# Reshaping a minibinder against a sponge kinase

The surface covered by this binder was mostly helical, with aromatic and aliphatic side chains in the middle and charged residues around the rim. It belonged to a putative mitogen-activated protein kinase kinase kinase 7-like protein from Sycon ciliatum. All structures and binding effects described here were computed, not measured.

Target sequence: MTRGVGTLRWKSPESVRGEHYNEKADIYSYGVVLWEIFTRQTPYGHLKRETDVEKAIENGHQLPIPPAMPYDYRHLVEACLRPKAANRPCFSDILHDLEVQQVNA

Starting minibinder, 72 residues: MSEEKEEYKEFIEVLISLAKIFREKRGLSPEKARKNAEHLSEYIKSYSPFDPEQNKIILKFIELFLKKFEEQ

Structure prediction before any mutation:
């Protein structure tokens, strides 16, 4: 069976550990995609071996948030990337916040 | 500055689309998530508000999402 090899760098810590995952794992992946879109960098790009990437994710190593990231965008990314799944927002909260930003823009 | 506001609004719309795709995958209508992913892909290819490198990132995500959907 082909593993989702191209998705490793987007996986939540609980997903890498082989634990049961739910919507909050997808929240984490959403946050990594948003980080990647802003920074245009490969998540954990300095780590070439997949096993090193897995260890970094498992150990809770945070993706560096550049200072230039706008506050509302940074807040969203940081909330999605919280190590503990229970502390991440749900998609309903995220959508509400984005829709508010869209109205205020 | 109104051009920057319009670009920011279009940027937020893409972030909203991405979030909905993830949510609907686990919700009542996973077929809707598939349709939204295909629609977003066409939008990004045609009239994206992002630069080419950002487009590549978004399209790669959609491609992997659709592949993963088919495997389930």

The binder's first helix lay across target Tyr30, Tyr73, Phe91, Leu95 and Leu98, while its third helix covered target Trp10, Ile37 and Arg40. Each candidate was made from the running best, and its substitutions were carried forward only if predicted binding improved.

## The central hydrophobic patch and its rim

The first candidate was I16G/A19L/E53D. Binder Ile16 had touched target Leu95, Leu98 and Glu99; binder Ala19, target Tyr30, Phe91 and Leu95; and binder Glu53, target Arg40. With these substitutions in place, predicted binding was far weaker than for the running best. No reliable pose emerged. Glycine may have destabilized the helix, or leucine overfilled the alanine's space.

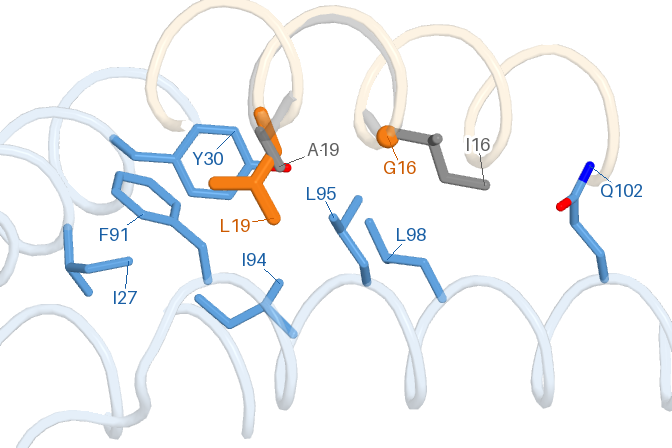
A19L and I16G near target Tyr30, Phe91, Leu95 and Leu98, with old side chains gray, new ones orange and target residues blue. Only one of the repeated predictions is pictured each time, with dashes for its possible hydrogen bonds; the text goes by what most predictions agree on, which may be fewer bonds.

I16K/L64Y changed that same isoleucine and binder Leu64, which had rested against target Gly6 and Trp10. Carrying both, the binder was predicted to be no different in affinity from the running best. Lys16 still met target Leu95 and Leu98, adding a salt bridge to Glu99 and a hydrogen bond to Gln102, while Tyr64 touched target Thr7 and Trp10. Lysine's hydrocarbon stem probably stood in for isoleucine.

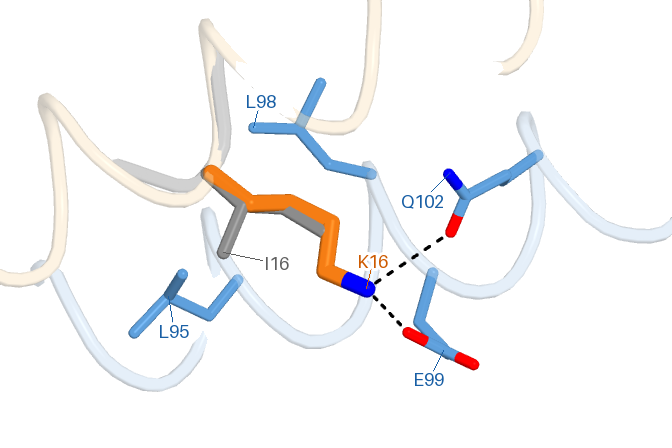
I16K beside target Leu95, Leu98, Glu99 and Gln102.

Next came I12L/L15E/R26F. Binder Ile12 had touched target Leu98, Gln101 and Gln102; binder Leu15 had sat among target Leu34, Tyr73 and Leu98; and binder Arg26 had paired with target Asp26. The combination greatly weakened predicted binding and left the pose uncertain. Burying a charge and removing a salt bridge were both plausible causes.

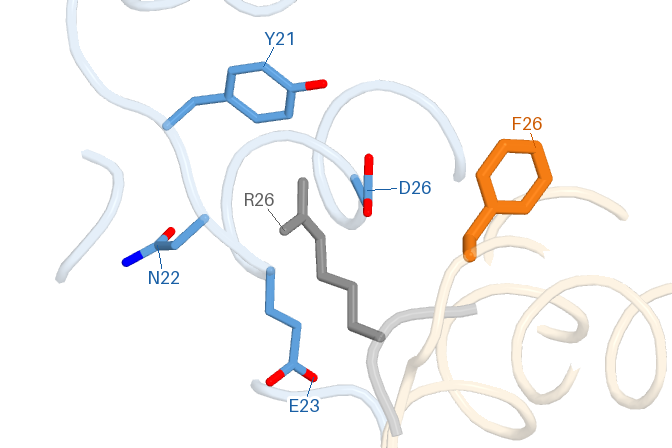
R26F, overlaid on the earlier pose, near target Tyr21, Asn22, Glu23 and Asp26.

R23I/E53Y replaced binder Arg23, which had leaned on target Phe91 and Leu95, and binder Glu53, beside target Arg40. The computed consequence was preserved binding. Ile23 kept the same partners, suggesting that arginine's charge mattered little there. Tyr53 stayed against target Arg40 and hydrogen-bonded to target Glu36, without evident net benefit.

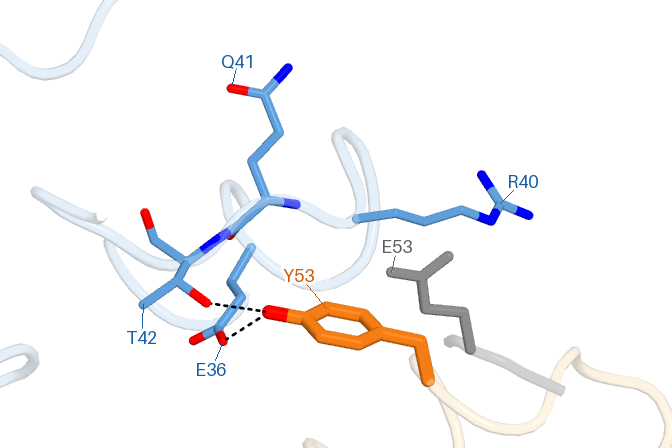
E53Y beside target Glu36 and Arg40.

In K9T/E13H/Q54W, binder Lys9 had touched target Ala105, and binder Glu13 had grazed target Gln102. Binder Gln54 had hydrogen-bonded to target Arg40 and the backbone of target Ile37. Modelled binding after these substitutions was far weaker, with no dependable placement. Bulky tryptophan may have disrupted glutamine's hydrogen bonds, although its effect was not isolated.

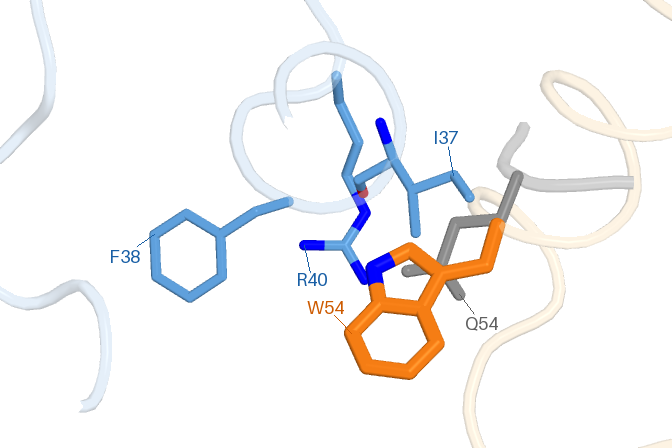
Q54W near target Ile37, Phe38 and Arg40.

K5H/L15Y altered binder Lys5, which had brushed target Ala105, and binder Leu15, among target Leu34, Tyr73 and Leu98. Introducing the pair kept predicted affinity about level. His5 made no lasting contact, while Tyr15 retained target Leu34 and Tyr73 and its backbone hydrogen bond to target Tyr30. The site apparently had room for an aromatic ring.

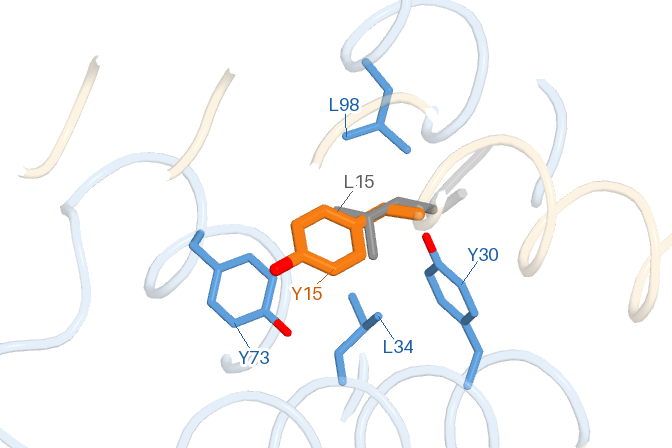
L15Y among target Tyr30, Leu34, Tyr73 and Leu98.

## The third helix and the target's N-terminal segment

K9L/K60D/F61Y changed binder Lys9, beside target Ala105; binder Lys60, which had no steady partner; and binder Phe61, against target Trp10. With these in place, predicted binding was far stronger, and this candidate became the running best. Leu9 kept target Ala105, Asp60 remained unpartnered, and Tyr61 touched target Trp10 and Val33. Farther away, binder Glu4 engaged target Pro70 and the Tyr71 backbone, and binder Lys5 formed a salt bridge with target Asp72. The binder may have seated better overall, but no single substitution could be credited.

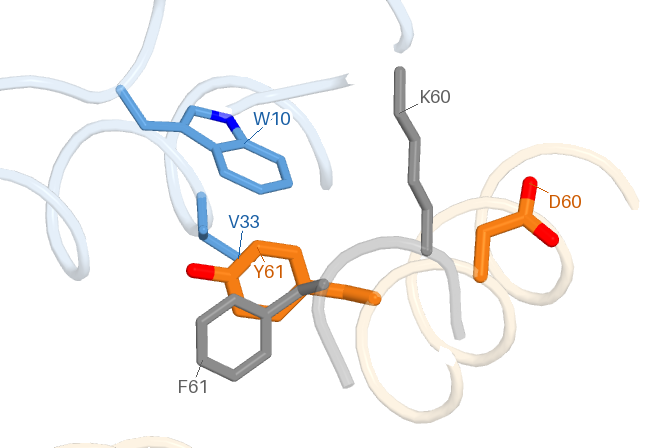
F61Y and K60D with target Trp10 and Val33.

I62T/L64Y followed. Binder Ile62 had lacked a stable target contact, and binder Leu64 by now only grazed target Val5. Carrying this pair, the design was predicted to be a stronger binder, and it became the running best. Thr62 made no steady contact, whereas Tyr64 lay against target Gly4 and Val5 and hydrogen-bonded to the backbone of target Val5 and Gly6. A glycine-rich loop exposes its backbone, which plausibly suited tyrosine. However, L64Y had brought no gain alongside I16K, so its context, or Thr62, may have mattered.

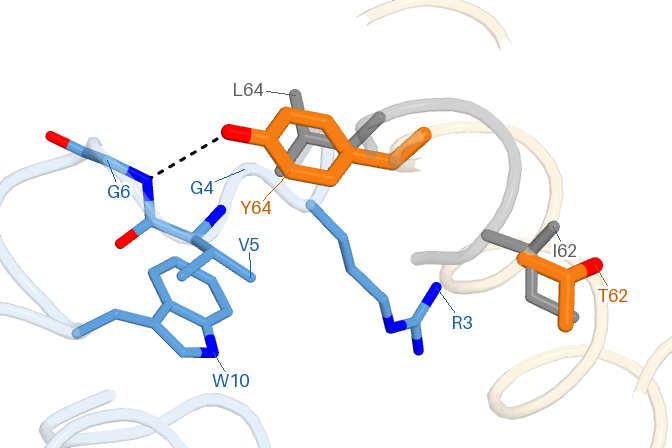
L64Y and I62T near target Arg3, Gly4, Val5, Gly6 and Trp10.

## Along the first helix

In Y8T/I16K/E53L, binder Tyr8 had contacted target Pro70, Asp72 and Tyr73 and hydrogen-bonded to target Gln101. Binder Ile16 had touched target Leu98, Glu99 and Gln102, and binder Glu53 had met target Arg40. These substitutions sharply weakened computed binding. Lys16 and Leu53 stayed engaged, but Thr8 lost its hold, and binder Glu4 and Lys5 lost their partners too. Threonine was probably too short to replace the ring.

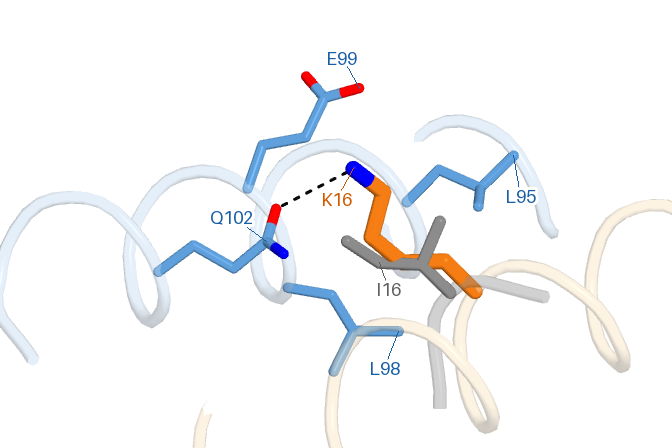
I16K facing target Leu95, Leu98, Glu99 and Gln102.

R23K/E53L revisited binder Arg23, on target Phe91 and Leu95, and binder Glu53, on target Arg40. The predicted result was preserved binding. Lys23 kept only target Phe91, and Leu53 still touched target Arg40. Position 53 seemed not to need an acid, despite the neighboring positive charge.

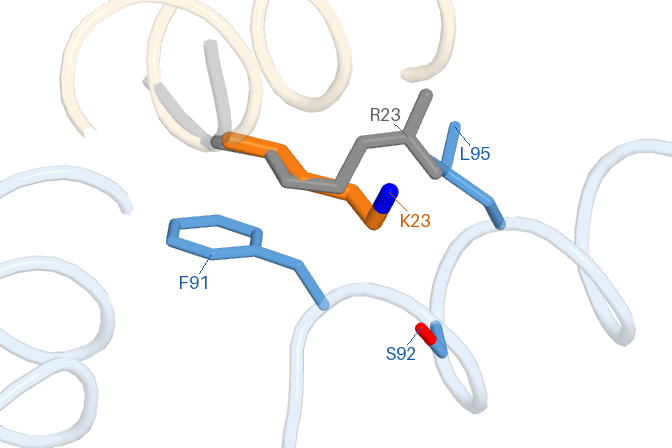
R23K near target Phe91, Ser92 and Leu95.

## Aromatic contacts on both helices

In L9I/F22L/Y61F, binder Leu9 had touched target Ala105, and binder Phe22 had spanned target Val5, Ser29, Tyr30, Val33 and Phe91. Binder Tyr61, in the running best, lay against target Arg3 and Val33 and hydrogen-bonded to target Trp10 and Glu36. Predicted binding after the change was far weaker, and the pose shifted. Ile9 only skimmed the target, Leu22 kept just target Tyr30 and Phe91, and Phe61 touched target Trp10, Ser29 and Val33 without hydrogen bonds. Reduced packing and the missing hydroxyl could both have contributed.

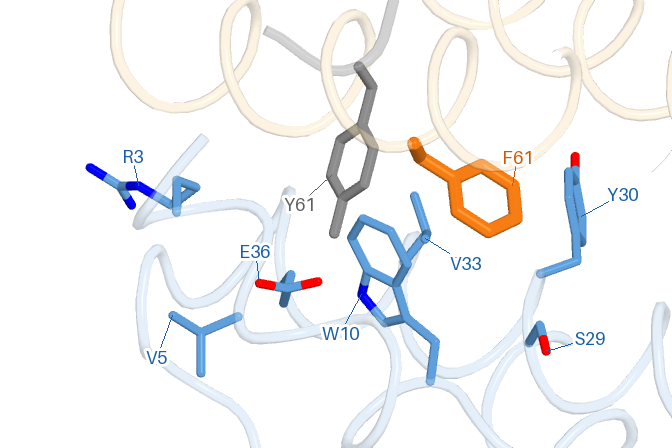
Y61F among target Arg3, Trp10, Ser29, Val33 and Glu36.

I16K/Y61F replaced binder Ile16, beside target Leu98, Glu99 and Gln102, and binder Tyr61, bonded to target Trp10 and Glu36. Introducing them greatly lowered expected affinity. Lys16 remained in contact and hydrogen-bonded to target Gln102, but Phe61 retained only target Val33. Because lysine had been tolerated in an earlier pairing, the lost hydroxyl was the likelier cause.

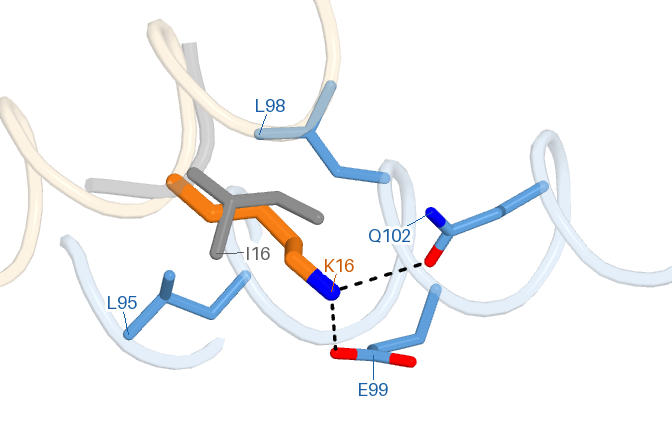
I16K alongside target Leu95, Leu98, Glu99 and Gln102.

Y8T/R23K changed binder Tyr8, among target Pro70, Asp72, Tyr73 and Gln101, and binder Arg23, on target Phe91 and Leu95. With both in place, modelled binding was far weaker than for the running best. Lys23 held target Phe91, but Thr8 had no steady partner, and binder Glu4 and Lys5 again let go of target Pro70 through Asp72. Since R23K had been tolerated with E53L, removing Tyr8 probably explained the loss.

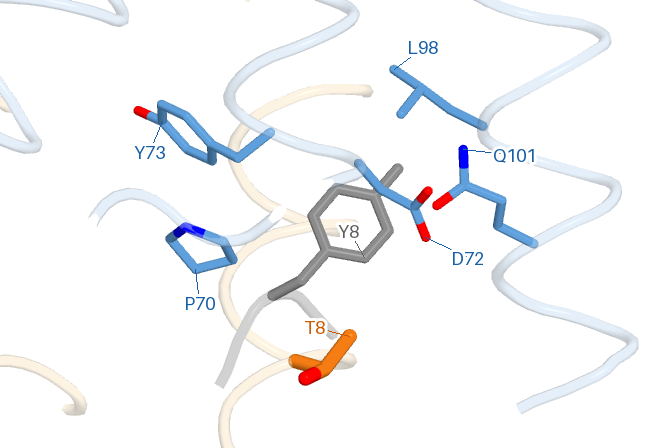
Y8T near target Pro70, Asp72, Tyr73 and Gln101.

## Charged edges and the surface between them

In K5Q/E53L, binder Lys5 had formed a salt bridge with target Asp72, and binder Glu53 had rested on target Arg40. Carrying these substitutions, the binder was expected to match the running best. Gln5 scarcely reached target Asp72, while Leu53 kept target Arg40. The salt bridge appeared dispensable, perhaps because water competes for charges at an edge.

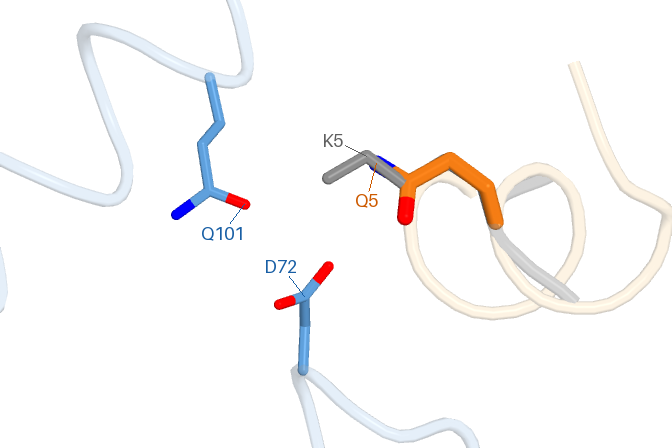
K5Q near target Asp72 and Gln101.

I57E/Y61L altered binder Ile57, nestled against target Arg3, Glu36, Ile37 and Arg40, and binder Tyr61, hydrogen-bonded to target Trp10 and Glu36. The computed consequence was greatly weakened binding. The pose moved, and neither new residue held a target contact. Glutamate may have been repelled by target Glu36, and leucine could not supply tyrosine's hydrogen bonds.

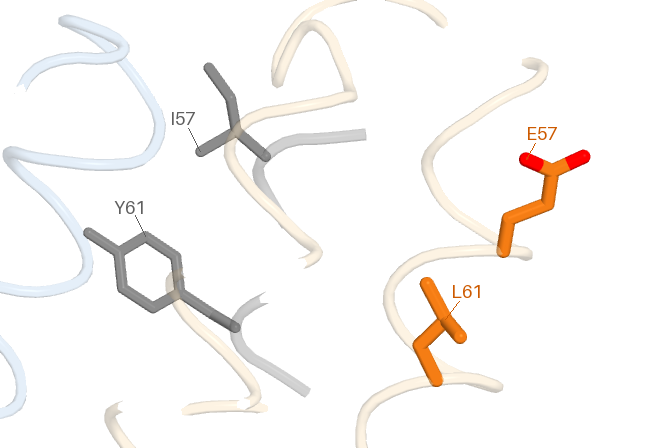
Y61L and I57E, with the old binder overlaid on the new pose and no target residue near enough to draw.

F11I/A19W replaced binder Phe11, against target Phe38 and Tyr73, and binder Ala19, against target Tyr30, Phe91 and Leu95. Predicted binding afterward was far weaker, and no trustworthy pose was found. As with A19L, crowding at position 19 was plausible, though losing the Phe11 ring could also have hurt.

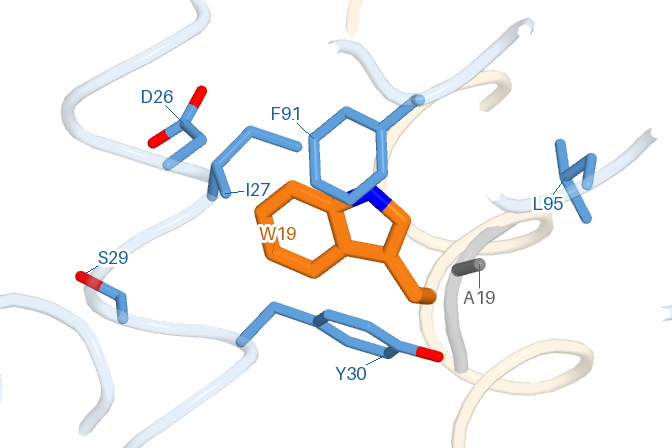
A19W, overlaid on the earlier pose, among target Tyr30, Phe91 and Leu95.

I16K/R23K/Y61F changed binder Ile16 and Arg23, which had covered target residues from Phe91 to Gln102, and binder Tyr61, the partner of target Trp10 and Glu36. Introducing the set lowered predicted affinity sharply. Lys16 formed a salt bridge with target Glu99 as binder Lys20 lost its own, and Lys23 kept target Phe91. Phe61 touched target Gly4, Val5 and Val33 without hydrogen bonding, again suggesting that the hydroxyl mattered.

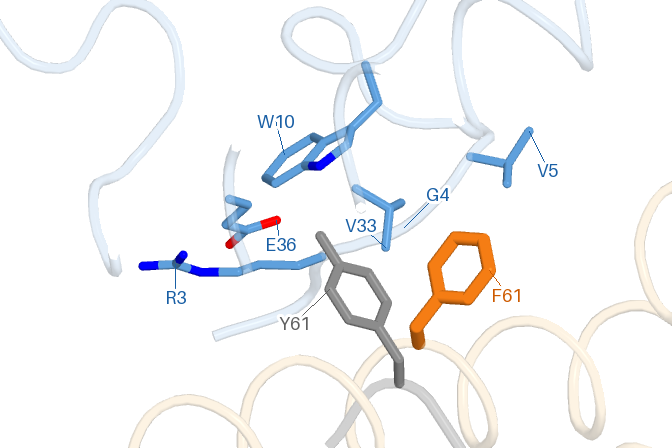
Y61F near target Gly4, Val5, Trp10, Val33 and Glu36.

## The whole interface

The overall best was the eighth candidate, which carried K9L/K60D/F61Y/I62T/L64Y and was predicted to bind far more strongly than the start, with a confidently modelled interface.

Final sequence: MSEEKEEYLEFIEVLISLAKIFREKRGLSPEKARKNAEHLSEYIKSYSPFDPEQNKIILDYTEYFLKKFEEQ

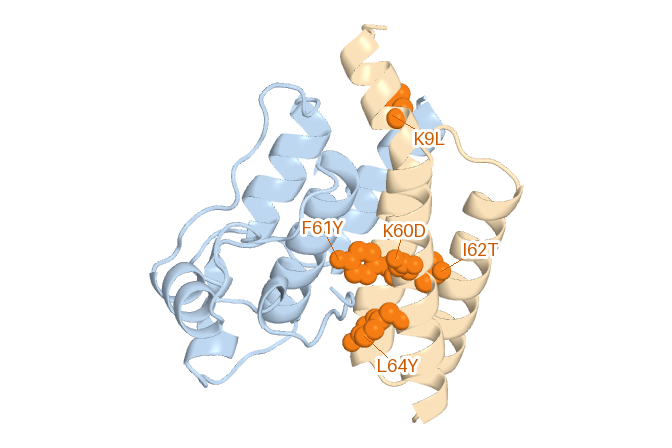
The final complex, with the target pale blue, the binder pale orange and side chains that differ from the start as orange spheres.

The predictions favored a tyrosine anchor on each contacting helix: binder Tyr8 between target Pro70 and Gln101, and binder Tyr61 hydrogen-bonded to target Trp10 and Glu36. Binder Tyr64 on the target's glycine-rich loop and binder Asp60, finally paired with target Arg3, accompanied the gains but were never tested alone. Across the center, the favored designs kept hydrophobic side chains at binder positions 11, 12, 15, 16, 22 and 57, a small alanine at 19, and hydrogen-bonding glutamine at 54. Binder positions 5, 23 and 53 were more forgiving.

The predictions disfavored candidates that shortened Tyr8 or removed the Tyr61 hydroxyl. With less certainty about the individual causes, they also argued against bulk at binder positions 19 and 54, glycine at 16, and acidic side chains at 15 and 57.